Changing a nanobody against a Bacteroidales nucleotidyltransferase domain protein

A tyrosine on a target helix is the landmark of this site, touched by the nanobody's framework and loops alike. The target is a nucleotidyltransferase domain-containing protein from Bacteroidales, and the binder is a 120-residue VHH. All structures and binding effects here are computed, not measured.

Target sequence: MRHQQVINQIRQLLKRVVPEAEVILYGSQARGDAQNESDIDLLILINDKVLTPEYEHTIIRALYELEVASGVIISPIIMSHQQWNNRPFHTPFSINIMNEGVIL

Starting nanobody: EVQLAESGGGLVEPGGSLRLSCAASGRVSNVYEYGWGRQAPGKQRELVATIDSDGRIRYVDSVKGRFTISRDNAKNTVYLQMNSLKPEDTAVYYCNALWKTPDGKYRTSWGQGTQVTVSS

Numbering is sequential along each chain, not an antibody scheme. The tyrosine is the target's Tyr64, which shares its helix with Glu56, His57, Ile60, Arg61, Glu67 and Val68. Nearby lie the target's strand from Ile74 to Ile77 and its acidic Asp39 and Asp41. Each round alters the running best, initially the starting nanobody.

Round 1. Tyr34Phe alters a CDR1 residue with no steady target contact. It comes with Tyr106Leu in CDR3, where the tyrosine hydrogen-bonds to target Glu56, packs against Glu56, Ile60 and Pro76, and pairs its backbone with Pro76. Predicted binding after these changes is weaker. Phe34 makes no steady contact, and Leu106 keeps Ile60 and Pro76 but loses Glu56. That loss may matter, though the changes are confounded.

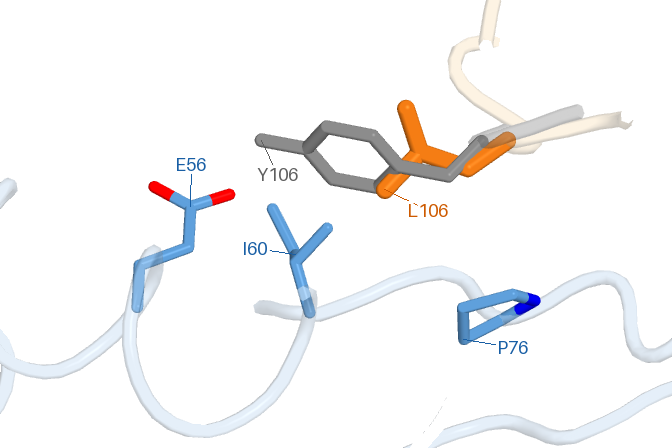
Tyr106Leu beside target Glu56, Ile60 and Pro76, with the old side chain gray, the new one orange and target residues blue. Here and below, any dashes link polar atoms that lie close in one sampled model; a bond that most other predictions lack is treated as absent in the text.

Round 2. Gly35Leu adds a side chain in CDR1, where the glycine only grazes target Tyr64. When it enters the running best, modelled binding is greatly weakened. No reliable pose emerges, perhaps because leucine takes space the target's ring needs.

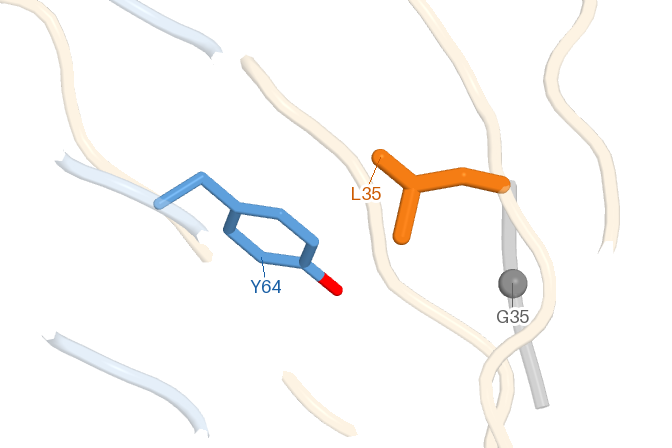
Gly35Leu beside target Tyr64.

Round 3. Tyr106Leu comes alone, replacing the ring that meets target Glu56, Ile60 and Pro76. This variant's predicted binding underperforms the running best. The Glu56 contacts vanish, including the salt bridge from binder Lys100, and binder Leu98 leaves Ile60. Binder Tyr32 gains target His57 and Ile60, apparently without compensating. Leucine probably lacks the reach and hydroxyl to engage Glu56.

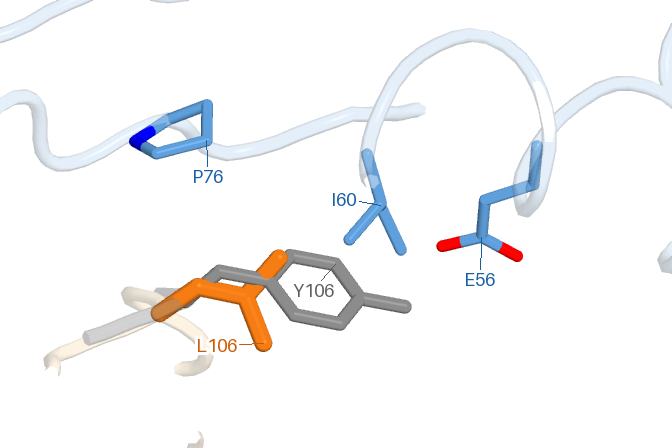
Tyr106Leu with target Glu56, Ile60 and Pro76.

Round 4. Gly35Arg puts a long, charged side chain next to target Tyr64, while Leu98Met replaces a CDR3 residue resting against Ile60 and Tyr64. Computed binding after the pair is much weaker. The complex has no dependable pose. Crowding at position 35 would fit round 2, but methionine may contribute.

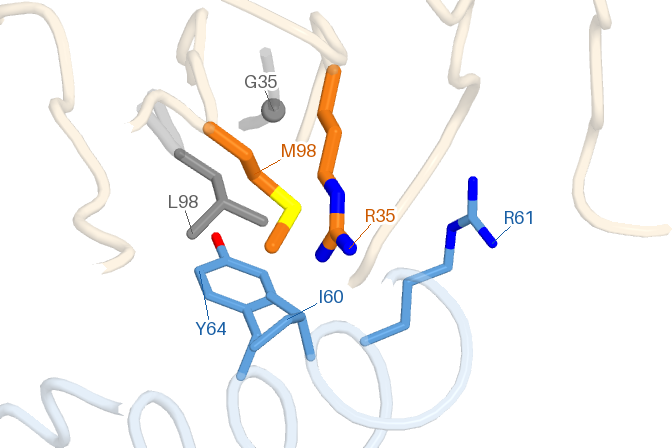
Leu98Met and Gly35Arg near target Ile60, Arg61 and Tyr64.

Round 5. Tyr106Ser swaps the ring facing target Glu56, Ile60 and Pro76 for a short hydroxyl side chain. With it in the running best, predicted binding is weakened. Serine retains Ile60 and Pro76, backbone bond included, but misses Glu56. A hydroxyl seems to need the ring's length to get there.

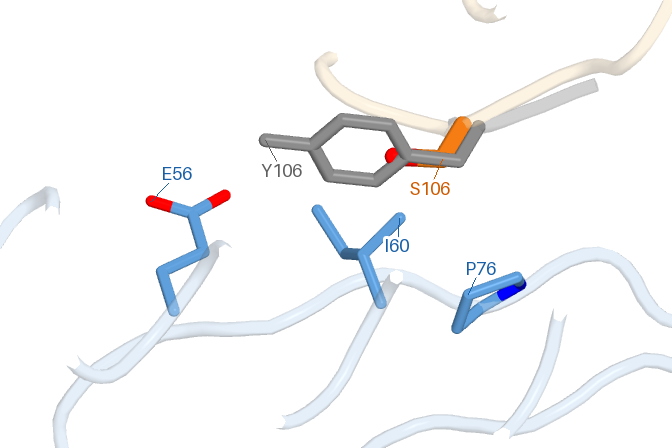
Tyr106Ser with target Glu56, Ile60 and Pro76.

Round 6. Thr108Tyr replaces a CDR3 threonine hydrogen-bonded to target Glu67. The variant's modelled binding falls far below the running best. The new ring lies against target Tyr64, while binder Asn96 loses its hydrogen bond to Tyr64 and binder Lys100 its salt bridge to Glu56. Its bulk likely disturbs the loop's fit.

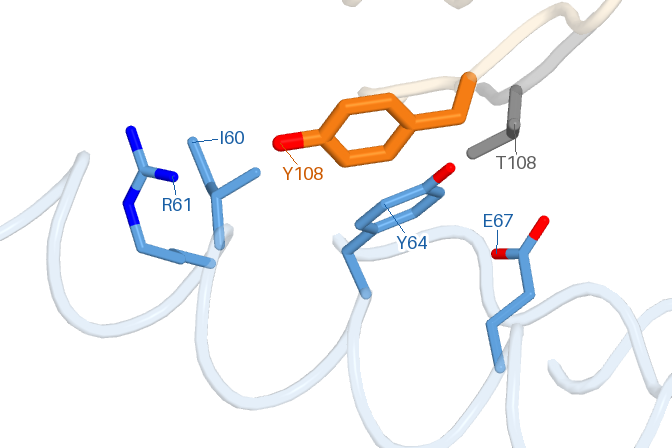
Tyr108 replacing threonine near target Ile60, Arg61, Tyr64 and Glu67.

Round 7. Asp103Val removes a CDR3 charge that only brushes target Ile77. Predicted binding afterward is about the same, and the change is not kept. Valine is equally peripheral, suggesting that this side chain contributes little.

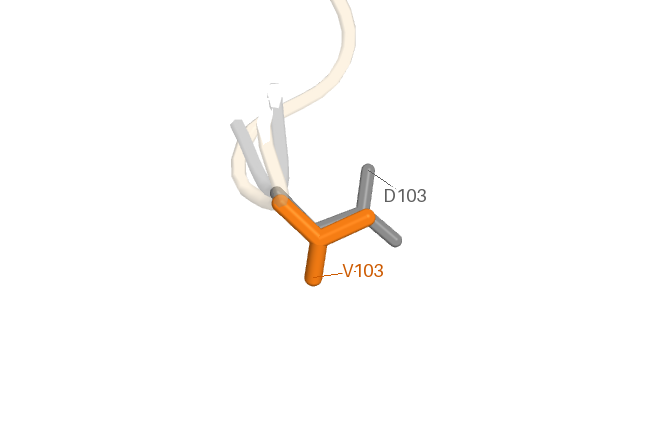
Asp103Val, with no target residue close enough to draw.

Round 8. Thr108Val replaces the hydroxyl bonded to target Glu67 with a methyl group. When it is introduced, predicted binding improves, and this becomes the running best. Valine packs against target Tyr64 and Glu67; elsewhere, binder Glu33 gains a hydrogen bond to His57. Keeping threonine's shape may let valine add nonpolar contact without tyrosine's crowding.

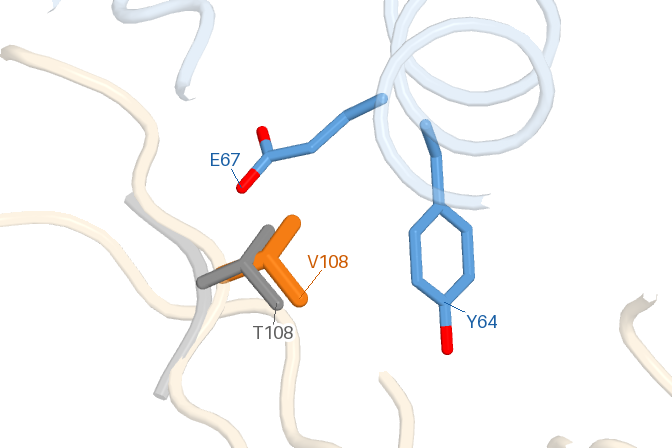
Thr108Val beside target Tyr64 and Glu67.

Round 9. Glu33Asp shortens a CDR1 residue that hydrogen-bonds to target His57, forms a salt bridge with Arg61 and leans on Tyr64. Val108Leu enlarges the residue against Tyr64 and Glu67. The variant's computed binding underperforms the running best. Leu108 keeps both partners, but Asp33 holds only His57. Lost reach is a plausible cause, although neither change is isolated.

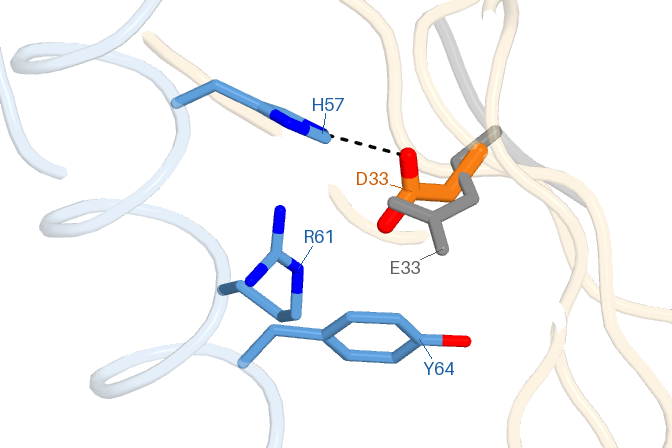
Glu33Asp with target His57, Arg61 and Tyr64.

Round 10. Asn96Trp replaces a CDR3 residue that both hydrogen-bonds to target Tyr64 and packs against it. Predicted binding after this change is far weaker. No convincing pose remains; the indole is probably too large for the amide's place.

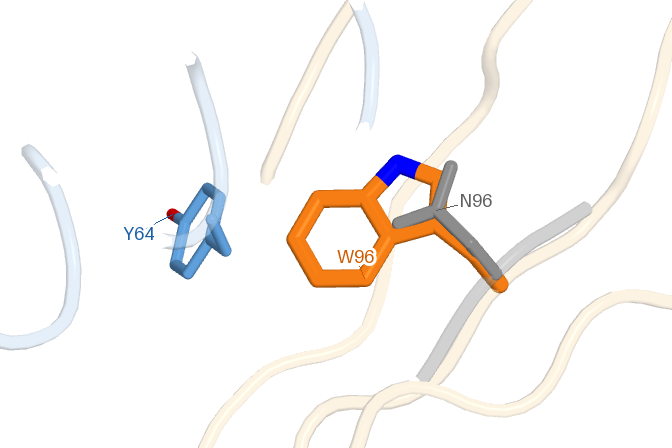
Asn96Trp beside target Tyr64.

Round 11. Tyr34Trp enlarges a residue now skimming target Tyr64, and Leu98Ala trims one packed against Ile60. With both introduced, modelled binding is weakened. Neither new residue makes steady contact, and binder Glu33 loses target His57. Uncovering Ile60 may be costly, but tryptophan could share responsibility.

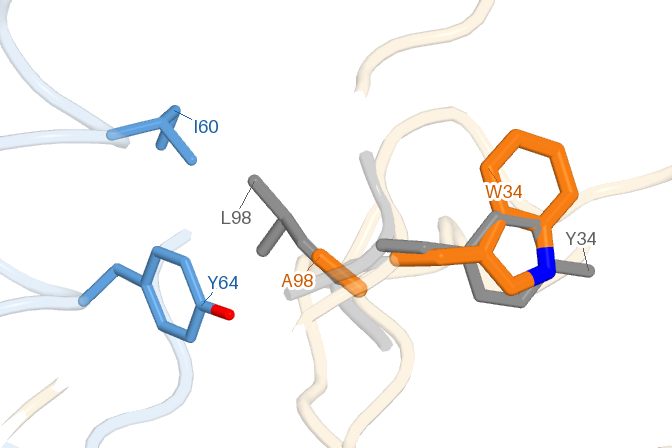
Leu98Ala and Tyr34Trp near target Ile60 and Tyr64.

Round 12. Thr50Ile replaces a CDR2 residue that hydrogen-bonds to and rests against target Arg61, and Leu98Ser replaces the leucine on Ile60. The variant's predicted binding badly underperforms the running best. Its pose is unresolved. Either mismatch could matter: a nonpolar group facing arginine, or a small polar one facing isoleucine.

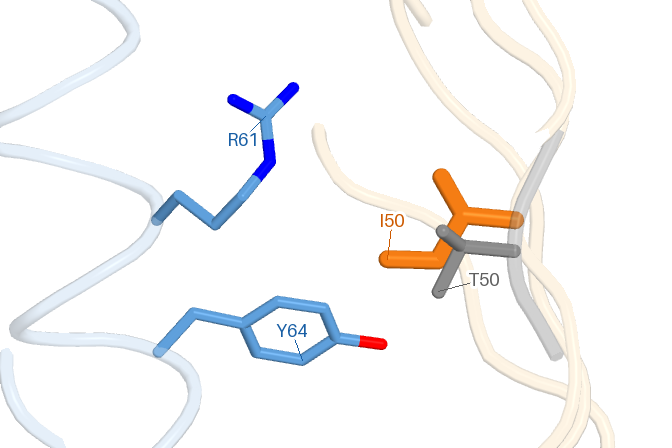
Thr50Ile near target Arg61 and Tyr64.

Round 13. Tyr32Val alters a CDR1 residue without steady target contact. Arg107Lys alters a CDR3 residue that began salt-bridged to target Asp39 but now hydrogen-bonds to Ser75. Predicted binding after the pair is stronger, and both are carried forward. Val32 just grazes target His57, while Lys107 forms a salt bridge with Asp39. The restored charge pair may help, though credit cannot be divided.

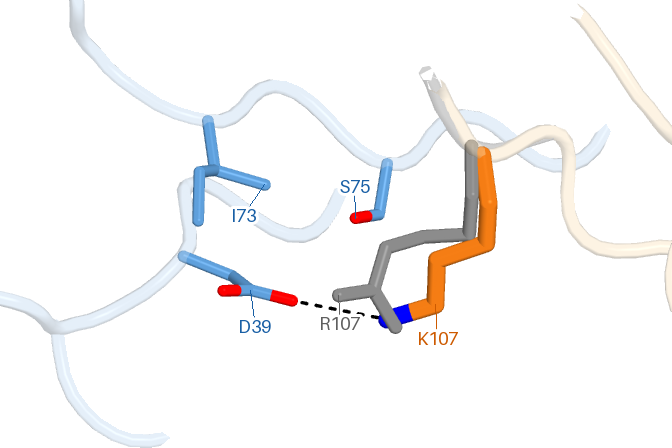
Arg107Lys with target Asp39, Ile73 and Ser75.

Round 14. Asp103Ser replaces the aspartate at the fringe of target Ile77. When it is introduced, computed binding is essentially unchanged, and the running best stands. Serine hardly touches Ile77 either, consistent with a tolerant position.

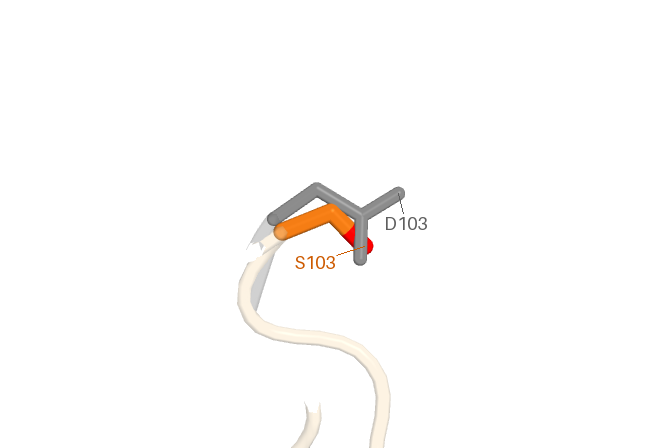
Asp103Ser, with no target residue near enough to show.

Round 15. Asp52Glu lengthens a CDR2 residue in faint contact with target His57. The variant's predicted binding parallels the running best, so it is not kept. Glutamate packs against His57 while binder Leu47 loses target Glu65, possibly an even trade.

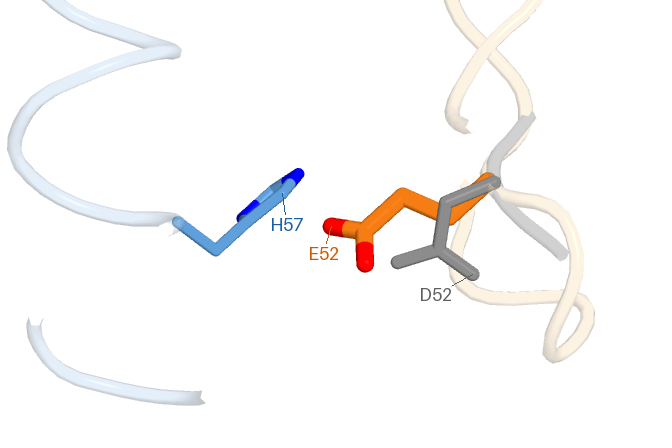
Asp52Glu beside target His57.

Round 16. Leu98Phe enlarges the residue against target Ile60 and Tyr64, and Lys107His replaces the partner of target Asp39. Modelled binding after these changes is much weaker. Phe98 keeps both contacts, but His107 merely brushes Ser75. Shorter and mostly neutral, histidine seems a poor partner for Asp39, though phenylalanine's bulk may also count.

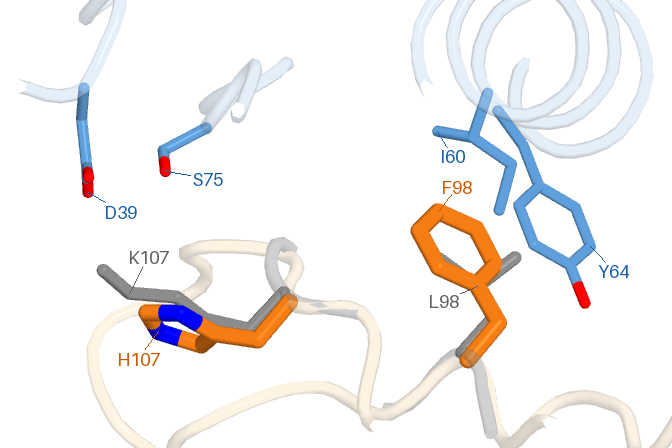
Leu98Phe and Lys107His near target Asp39, Ile60, Tyr64 and Ser75.

Round 17. Thr50Val removes the hydroxyl bonded to target Arg61, and Gly104Pro stiffens CDR3 where it skims Pro76 and Ile77. With both in the running best, predicted binding is sharply weakened. Val50 leaves Arg61, although binder Asp52 gains a salt bridge there, and Pro104 packs against Ile77. The missing hydroxyl would fit round 12, but proline could also strain the loop.

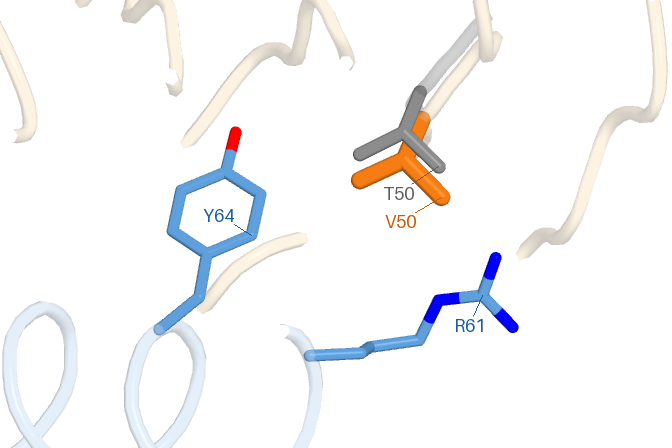
Thr50Val near target Arg61 and Tyr64.

Round 18. Gly35Ser adds a small side chain beside target Tyr64, and Leu98Met replaces the leucine against Ile60 and Tyr64. The variant's computed binding trails the running best by far. Met98 keeps both contacts. Ser35 packs against and hydrogen-bonds to Tyr64, while binder Asn96 loses its own bond there. Even serine may intrude, though methionine's share is unknown.

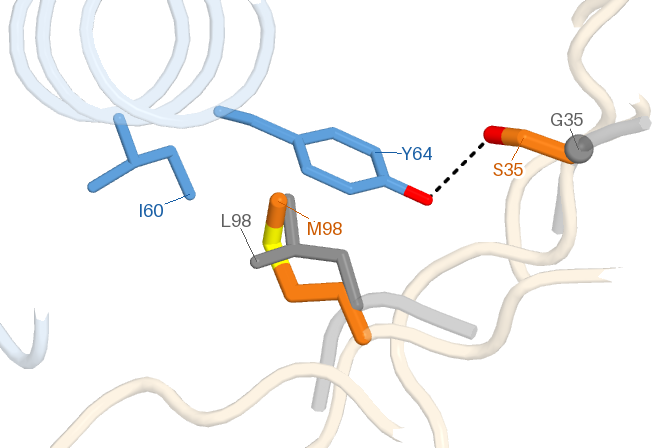
Leu98Met and Gly35Ser with target Ile60 and Tyr64.

Round 19. Gly35Phe places a ring where glycine barely reaches target Tyr64. Predicted binding after it is far weaker. Phe35 packs against target Tyr64 and Val68, but binder Asn96 loses its hydrogen bond to Tyr64, and binder Glu33 bonds to Tyr64 instead of His57. The added bulk appears to displace better contacts.

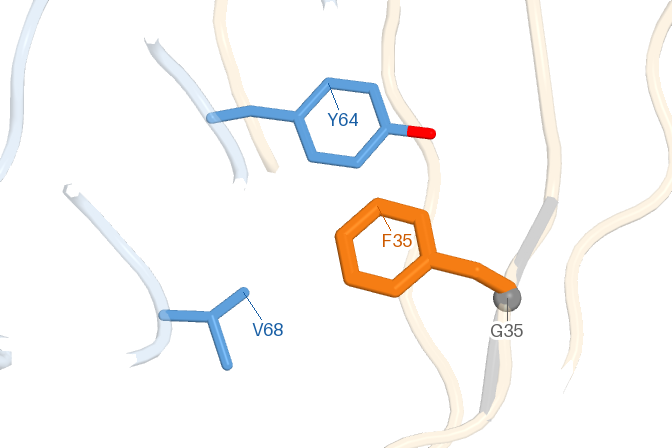
Gly35Phe beside target Tyr64 and Val68.

The overall best comes from round 13 and carries Tyr32Val, Arg107Lys and Thr108Val. It is predicted to bind far better than the start, with a confidently modelled interface.

Final nanobody: EVQLAESGGGLVEPGGSLRLSCAASGRVSNVVEYGWGRQAPGKQRELVATIDSDGRIRYVDSVKGRFTISRDNAKNTVYLQMNSLKPEDTAVYYCNALWKTPDGKYKVSWGQGTQVTVSS

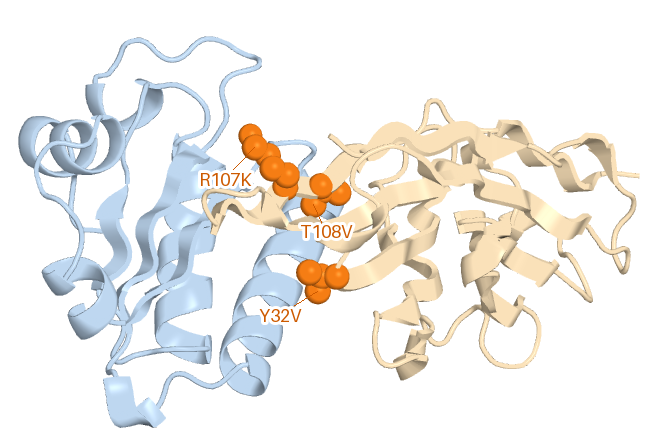
The final complex, with the target pale blue, the binder pale orange and side chains differing from the start as orange spheres.

The predictions favor a close fit around target Tyr64: glycine at binder position 35, a hydrogen-bonding asparagine at 96 and a compact nonpolar valine at 108. Binder Tyr106 supplies the reach to target Glu56 while pairing its backbone with Pro76. With less certainty, since they changed only in pairs, the models favor the binder's Leu98 against Ile60, Glu33 and Thr50 facing Arg61, and Lys107 opposite Asp39.

The binder's Lys100 and Lys105 meet target Glu56 and Asp41, and its framework Arg45, Leu47 and Trp110 cover Val68, but these went untested. Binder position 103 looks tolerant. The predictions argue against a side chain at 35, large rings at 96 or 108, and a shorter residue at 106.